The target is a phasin domain-containing protein from Pseudomonadota, and the sequence shown may be just one domain of it.

Target sequence: MTNSVDFQKPFEAMQTLMNIQVAAITKSVEQQKKTGEELAAFFKVEVEKAKELKSPEDLIKFNVDTNTALFELLKGQGEAFTAIATEARDAATSEFSKLSK

The site is mostly helical, with exposed glutamates and lysines lying beside small or hydrophobic side chains. The binder is a nanobody (VHH) that meets this surface with all three CDR loops and part of its framework.

Starting nanobody: EVQVVESGGGLVQPGGSLRLSCAASGFTPDYRVVMMAWYRQAPGNQHERVAIISSSGSTWYRDSVKGRFTISRDNAKNTGYLQMNSLKSEDTAVYYCATALVERGGGLDNDAYWGQGTQVTVSS

The two are predicted to dock like this:
């Protein structure tokens, strides 16, 4: 037996929250694919350049540069995931503030 | 046939600016550019990585160019750019663009392509 209580605003808020969550999950899956593609491309290019090196000194210097570039790439990828989560949190917070009106 | 063409090199005085372009073409829409990078080589020296930009917009710069060079890309045109400001004599080199392509719907396999290079000369 259903009561005749109006659930329209809570129901619409729940639907909006679910859509926010689905969008964040979808963006995260897309970002994970980009992460894999970017890493594979980075190493493909770096391996081809490494083949041009002939001395141990040059190889060591190249490896240090490669690790530095890899670290910045991984850092940027982590920031991209954080941005997705932050965007979802901000959208959900905004939606909940509408309910307090 | 996949082609990578650099342009925008030239002769400039110290403190000047140049904008390099890297255009990738010769592939179907089943492929996309996942990464663009600039390398340079001065006579008698080994090549060095100058800047990288990923398809997500993440960037990396060699310390000696940080704050002076800016890498960017236009995904719709499959074109990358290197804005070089406050140029110094030590920036004199042939600049090469590396472009990595991935097939849509494929795995992580990719192919790397290089241009012929564009000369940048910084002198009084």
């Amino acid at each position: 037996m259903t009561n005749s209580v109006d659930f329209q605003k809570p129901f619409e808020a729940m639907q909006t929250l679910m859509n926010i969550q689905v969008a964040a999950i979808t963006k995260s899956v897309e970002q994970q694919k980009k992460t894999g593609e970017e890493l594979a491309a980075f190493f493909k290019v770096e391996v081809e350049k490494a083949k041009e090196l002939k001395s141990p000194e040059d190889l060591i210097k190249f490896n240090v540069d490669t690790n530095t570039a890899l670290f910045e790439l991984l850092k940027g990828q982590g920031e991209a995931f954080t941005a997705i989560a932050t965007e979802a949190r901000d959208a959900a917070t905004s939606e909940f503030s509408k309910l307090s009106k | 046939e996949v082609q990578v063409v650099e342009s925008g090199g030239g002769l400039v005085q110290p403190g000047g600016s140049l904008r390099l372009s890297c255009a990738a073409s010769g592939f179907t829409p089943d492929y996309r550019v996942v990464m663009m990078a600039w390398y340079r080589q001065a006579p008698g020296n080994q090549h060095e990585r100058v800047a990288i930009i990923s398809s997500s917009g993440s960037t990396w710069y060699r310390d000696s160019v940080k704050g002076r060079f800016t890498i960017s890309r236009d995904n719709a045109k499959n074109t990358g750019y290197l804005q070089m400001n406050s140029l110094k004599s030590e920036d004199t080199a042939v600049y090469y663009c590396a472009t990595a392509l991935v097939e849509r719907g494929g795995g992580l396999d990719n192919d790397a392509y290089w241009g012929q290079g564009t000369q940048v000369t910084v002198s009084s």

Residues are numbered sequentially along each chain, not by an antibody scheme. At the start, the nanobody's loops gather around the target's acidic E37 and E38 and its nonpolar A41, F42 and V45, while the framework reaches target residues such as E46, K49 and D65.

None of these nanobodies has been made or tested, so every structure and outcome is a computed prediction. Each step makes one mutation in the template, the best nanobody so far, and compares the variant with it. Only a mutation that improves on the template is carried forward.

## Step 1: V34M

The nanobody's V34, in CDR1, rests against target E37 and E38. Replacing it with methionine is predicted to diminish binding. The variant cannot be placed on the target with confidence, so its contacts offer no explanation. One possibility is that the space beside these glutamates suits a compact side chain better than a long one.

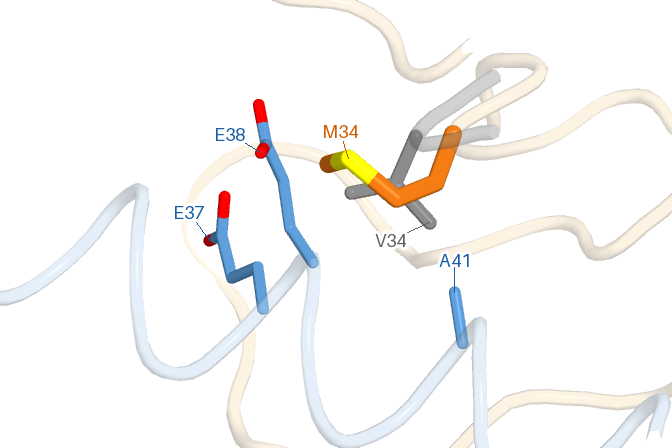
Close-up of V34M, with the old side chain in gray, the new one in orange and target E37, E38 and A41 in blue. Throughout, dashed lines are the polar contacts of just the one model drawn; only those that persist from model to model count as bonds in the text.

## Step 2: V102H

In CDR3, V102 lies against target E37, and this step turns it into histidine. The mutation is predicted to destabilize the complex. No reliable binding geometry emerges here either, so it is only a guess that a larger, more polar side chain fits this spot less well.

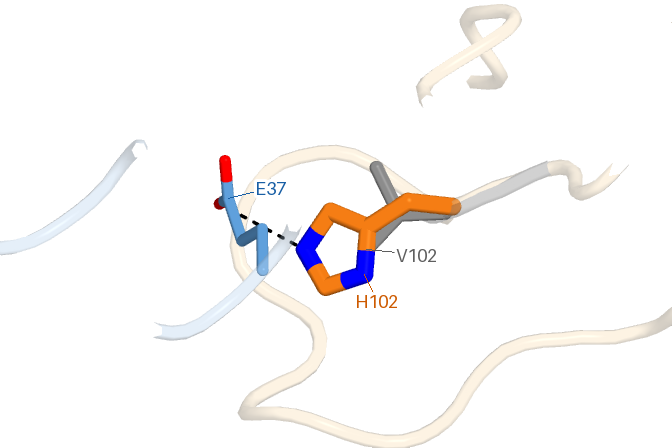
V102H beside target E37.

## Step 3: N110V

The nanobody's N110, also in CDR3, hydrogen-bonds to the backbone of target A40 and touches target A41 and K44. Valine in its place is predicted to boost binding, and N110V enters the template.

V110 sits against all three target residues without the hydrogen bond, and framework Q46 loses its hydrogen bond to target D58. Alanines and the hydrocarbon stem of a lysine make a largely nonpolar surface, which valine can probably cover without the cost of stripping water from an amide.

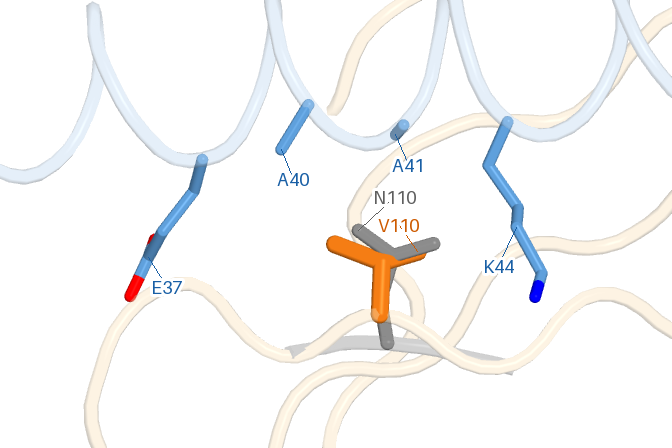
N110V with target E37, A40, A41 and K44.

## Step 4: A98K

At the base of CDR3, A98 touches target V45. With lysine here, binding is predicted to diminish.

K98 keeps that contact, hydrogen-bonds to the backbone of target V45 and forms a salt bridge with target E48. Some contacts appear elsewhere, but framework Y39 and H47 stop packing against target K49, and Q46 against target D58. Making room for a long, charged side chain may cost more than the salt bridge returns.

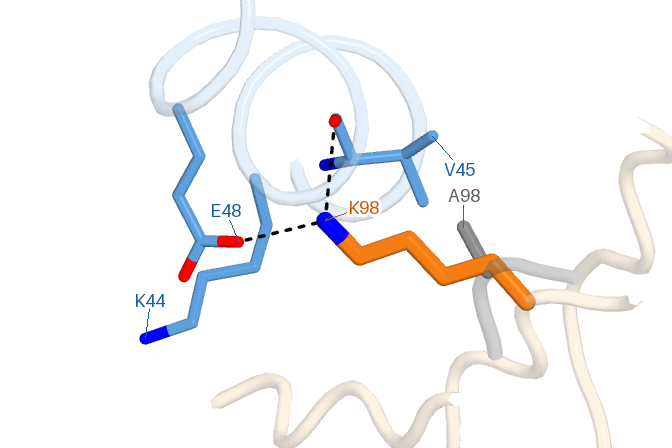
A98K near target K44, V45 and E48.

## Step 5: L108F

L108 in CDR3, which covers target G36 and E37, becomes phenylalanine. Predicted binding is about the same, so the template keeps leucine. The ring covers the same residues, suggesting that either hydrophobic side chain can lie across this part of the helix and that aromaticity adds little.

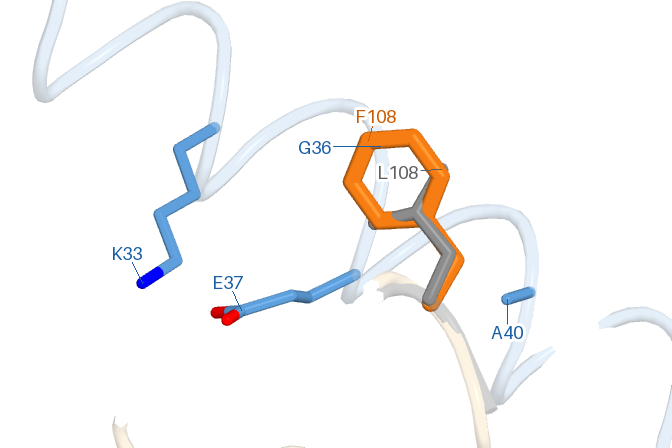
L108F with target K33, G36, E37 and A40.

## Step 6: I52M

This step substitutes methionine for I52, a CDR2 residue that leans on target F42. The predicted stability of the complex is essentially unchanged, and isoleucine stays. M52 still meets target F42, although framework R49 loses touch with target A69. The target's aromatic ring seems to accept either a branched or a flexible nonpolar partner.

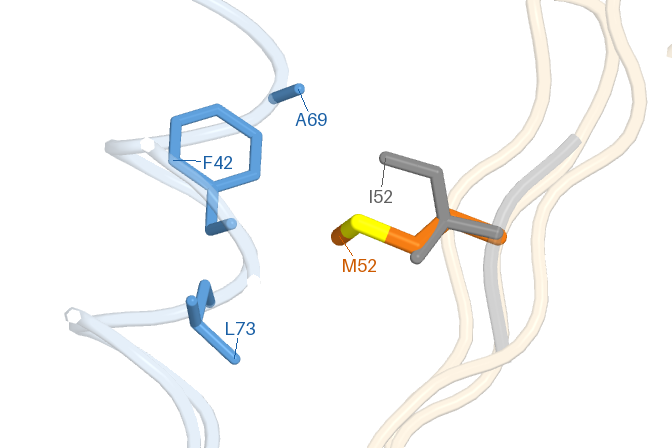
I52M alongside target F42, A69 and L73.

## Step 7: A100F

A100 in CDR3 faces another alanine, target A41. Enlarging the nanobody residue to phenylalanine is predicted to destabilize the complex.

The ring reaches target V45 as well as A41, and the nanobody's M35 and W60 gain contacts. However, its A98 loses target V45, its R49 loses target A69 and its W114 no longer hydrogen-bonds to target E48. The bulk probably disturbs a close fit that alanine allows.

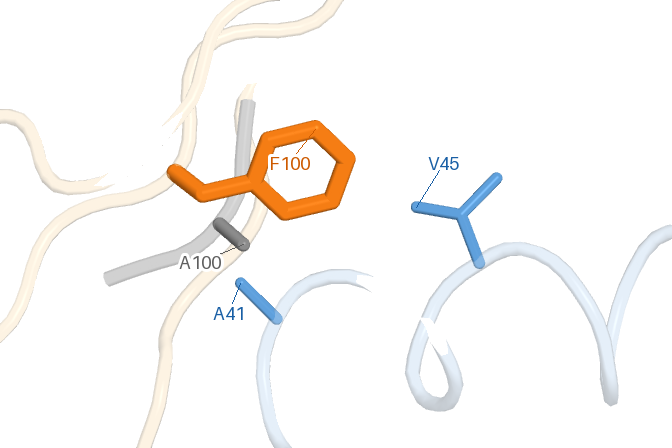
A100F next to target A41 and V45.

## Step 8: V110G

The template's V110, nestled against target A40, A41 and K44, is cut back to glycine. This is predicted to diminish binding sharply, and valine remains.

The modelled arrangement is too uncertain to read contacts from. Removing the side chain likely leaves the nonpolar patch uncovered, and glycine may also make CDR3 more flexible and costlier to hold in place.

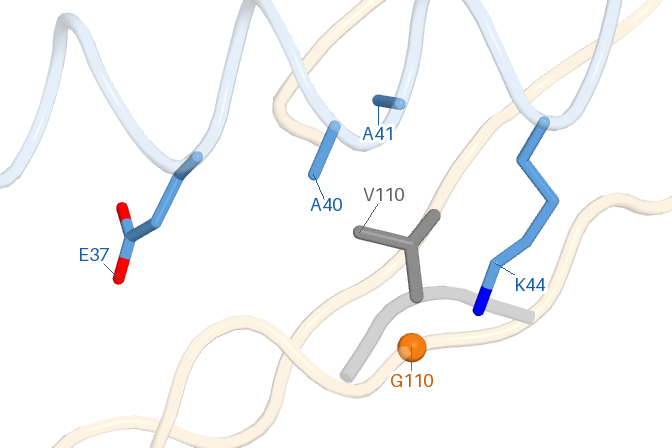
V110G with target E37, A40, A41 and K44.

## Step 9: S54L

In CDR2, S54 both touches and hydrogen-bonds to target E38. A leucine here is predicted to stabilize the complex, so S54L joins N110V in the template.

L54 lies against target E38 with no hydrogen bond. Elsewhere, framework H47 trades its hydrogen bond to target E52 for contact with target L53 and F62, and framework R62 loses its salt bridge to target D65. The larger side chain may fit along the glutamate more fully than serine does, though the distant shifts make the cause hard to isolate.

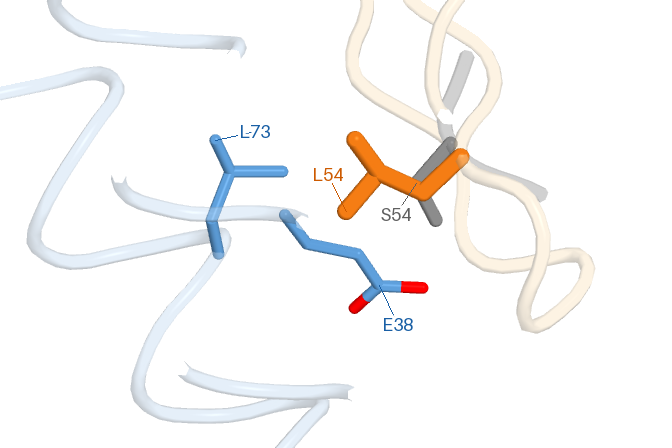
S54L near target E38 and L73.

## Step 10: A112F

A112 in CDR3 only grazes target K44, V45 and E48. Mutation to phenylalanine is predicted to diminish binding.

F112 makes fuller contact with all three, and new hydrogen bonds appear elsewhere, while framework H47 leaves target L53 and F62. These contacts do not clearly explain the result. Perhaps a large ring between charged side chains hinders their hydration or shifts the nanobody.

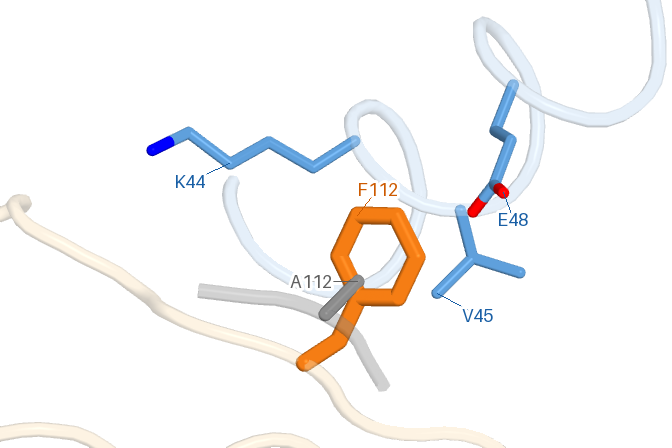
A112F with target K44, V45 and E48.

## Step 11: A98G

The nanobody's A98, in contact with target V45, now loses its methyl group to become glycine. Binding is predicted to stay much as it is, and the template retains alanine.

G98 has no consistent contact with the target, and S55 in CDR2 drops a hydrogen bond to target E38. Taken with the lysine variant, this suggests that staying small matters more here than touching the target.

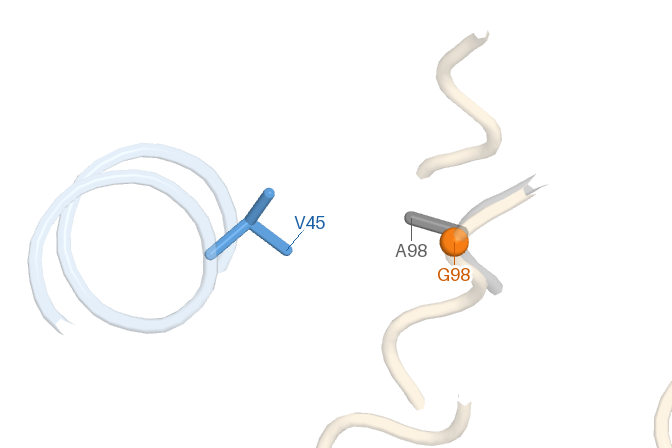
A98G beside target V45.

## Step 12: V102Q

Glutamine replaces V102, the CDR3 residue resting on target E37. The prediction is a destabilized complex.

Q102 keeps the contact and adds a hydrogen bond to target E37, while the nanobody's V34 gains target A41. A hydrogen bond to an exposed glutamate competes with water and may earn little. Both glutamine and histidine fall short, which points to a preference for a compact, nonpolar residue.

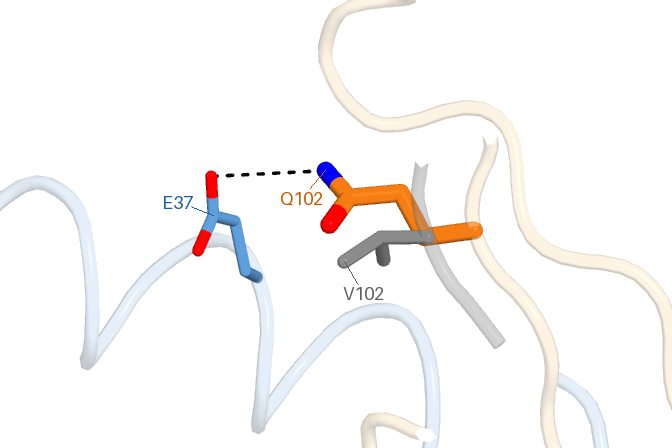
V102Q next to target E37.

## Step 13: V34Y

Back in CDR1, V34 spans target E37 and E38, and this time it becomes tyrosine. The change is predicted to destabilize the complex severely.

Y34 touches and hydrogen-bonds to target E37 but no longer meets E38. Framework W114 also exchanges its hydrogen bond to target E48 for simple contact. As with methionine, the likely trouble is a side chain too large for the space valine occupies.

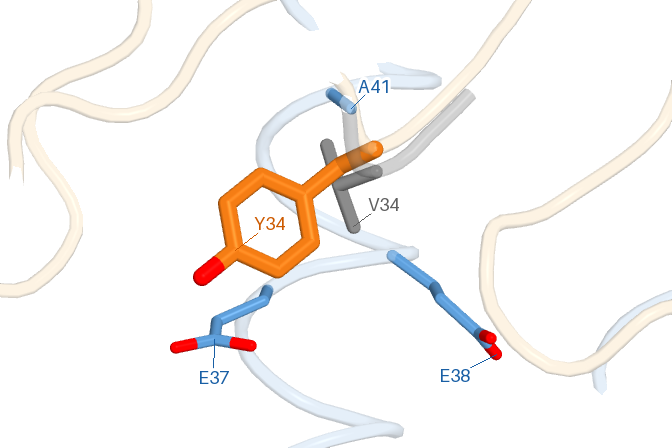
V34Y with target E37, E38 and A41.

## Step 14: M35V

M35 in CDR1 stretches across target A41, F42 and V45. Shortening it to valine is predicted to diminish binding.

V35 still touches target A41 and F42 but falls short of V45. Among other shifts, the nanobody's A98 and W114 also lose target V45. Nonpolar character alone appears insufficient here, and methionine's reach probably helps seat the nanobody over the whole patch.

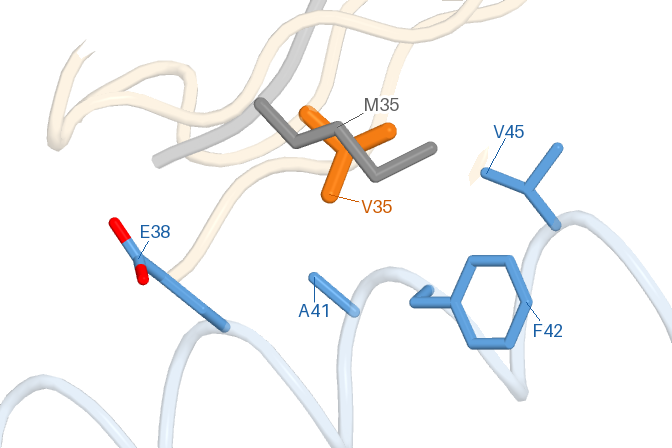
M35V near target E38, A41, F42 and V45.

## Step 15: S58I

S58 in CDR2 makes no lasting contact with the target. Changing it to isoleucine is predicted to boost binding, and S58I is carried forward.

I58 reaches target G76 and Q77, and the backbone of the nanobody's S55 gains a hydrogen bond to target E38. Glycine leaves a shallow hollow on a helix, which isoleucine plausibly fills, extending the edge of the interface.

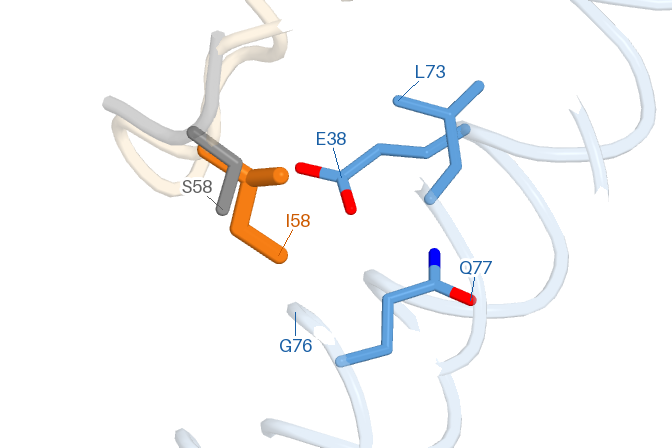
S58I with target E38, L73, G76 and Q77.

## Step 16: L54N

The template's L54, lying along target E38, is exchanged for asparagine. The complex is predicted to be about as stable as before, so leucine stays.

N54 touches and hydrogen-bonds to target E38. The nanobody's S55 loses its backbone hydrogen bond to that glutamate, while its S56 bonds to target Q31, its I58 meets target L73 and its R62 regains the salt bridge to target D65. Asparagine and leucine have similar outlines, so shape may count for more than polarity here.

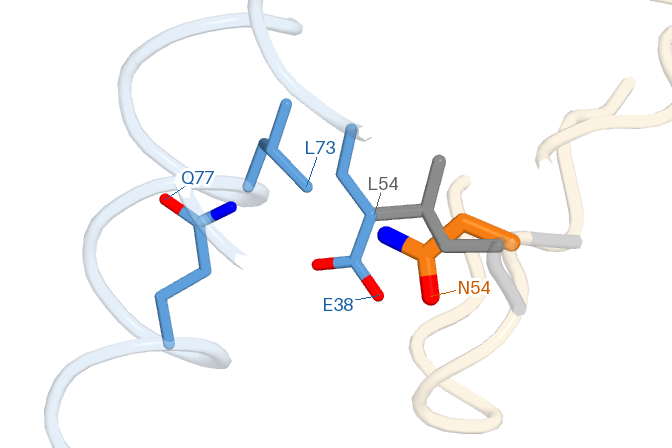
L54N alongside target E38, L73 and Q77.

## Step 17: L54I

The same L54, against target E38, is swapped for its isomer isoleucine. Binding is predicted to diminish.

I54 touches target L73 as well as E38, and neighbouring S55 loses its backbone hydrogen bond to target E38. The asparagine variant loses that bond too, so its loss alone is an unlikely explanation. Isoleucine branches closer to the backbone than leucine or asparagine, which may crowd this turn of CDR2.

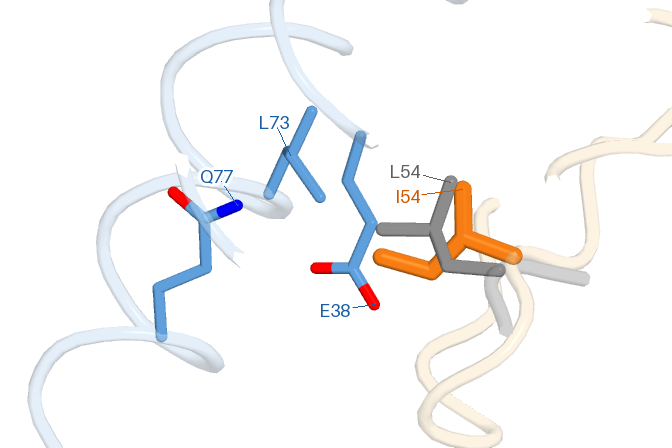
L54I with target E38, L73 and Q77.

## Step 18: R32Y

R32 in CDR1 forms a salt bridge with target E37. Tyrosine in its place leaves predicted binding roughly level, and arginine is retained. Y32 hydrogen-bonds to the same glutamate and rests against it, which seems to make up for the lost charge pairing.

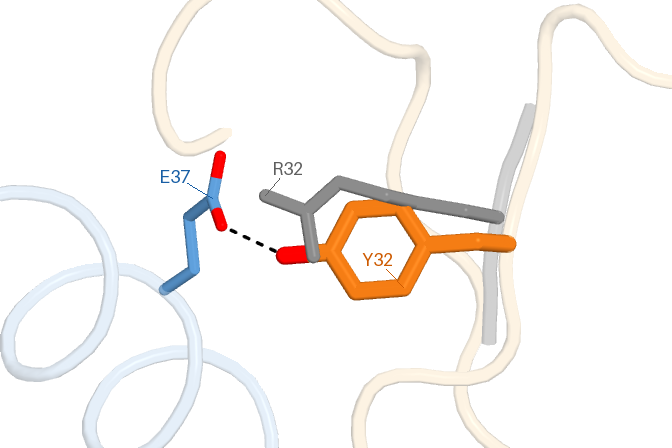
R32Y beside target E37.

## The resulting design

The best design carries N110V, S54L and S58I. It is predicted to bind far better than the starting nanobody, with moderate confidence in the modelled interface.

Final nanobody: EVQVVESGGGLVQPGGSLRLSCAASGFTPDYRVVMMAWYRQAPGNQHERVAIILSSGITWYRDSVKGRFTISRDNAKNTGYLQMNSLKSEDTAVYYCATALVERGGGLDVDAYWGQGTQVTVSS

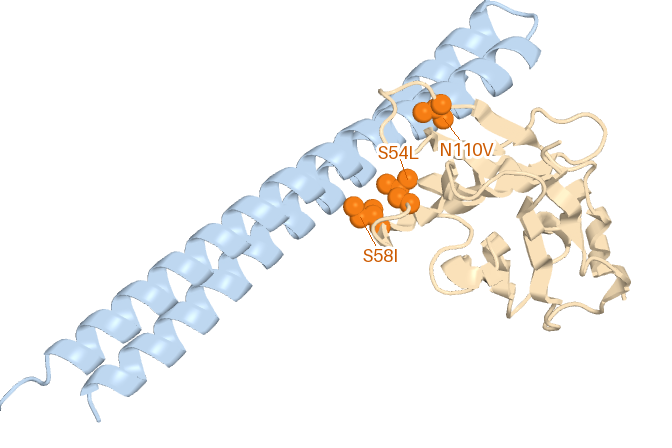
The whole final complex, with the target in pale blue, the nanobody in pale orange and the side chains that differ from the start as orange spheres.

## What this target wants from a binder

The predictions favor well-fitted nonpolar side chains over the target's A40, A41, F42 and V45. On the nanobody, that means valine at 110, the long methionine at 35, isoleucine or methionine at 52, and small residues at 98 and 100. Isoleucine at 58 extends the interface to target G76 and Q77.

Around target E37 and E38, shape appears to matter more than added hydrogen bonds. The favored nanobody residues are valine at 34 and 102, leucine or asparagine at 54, leucine or phenylalanine at 108, and arginine or tyrosine at 32. The modelled interface also includes polar links from nanobody S55 and S56 to target E38, from Y39 and R49 to target E46, and from W114 to target E48, though no step mutates these positions.

The predictions argue against larger side chains at nanobody positions 34, 98, 100 and 112, larger polar ones at 102, isoleucine at 54, and trimming 35 or 110. An extra contact, even a salt bridge, seems worthwhile only when the side chain making it fits the space available.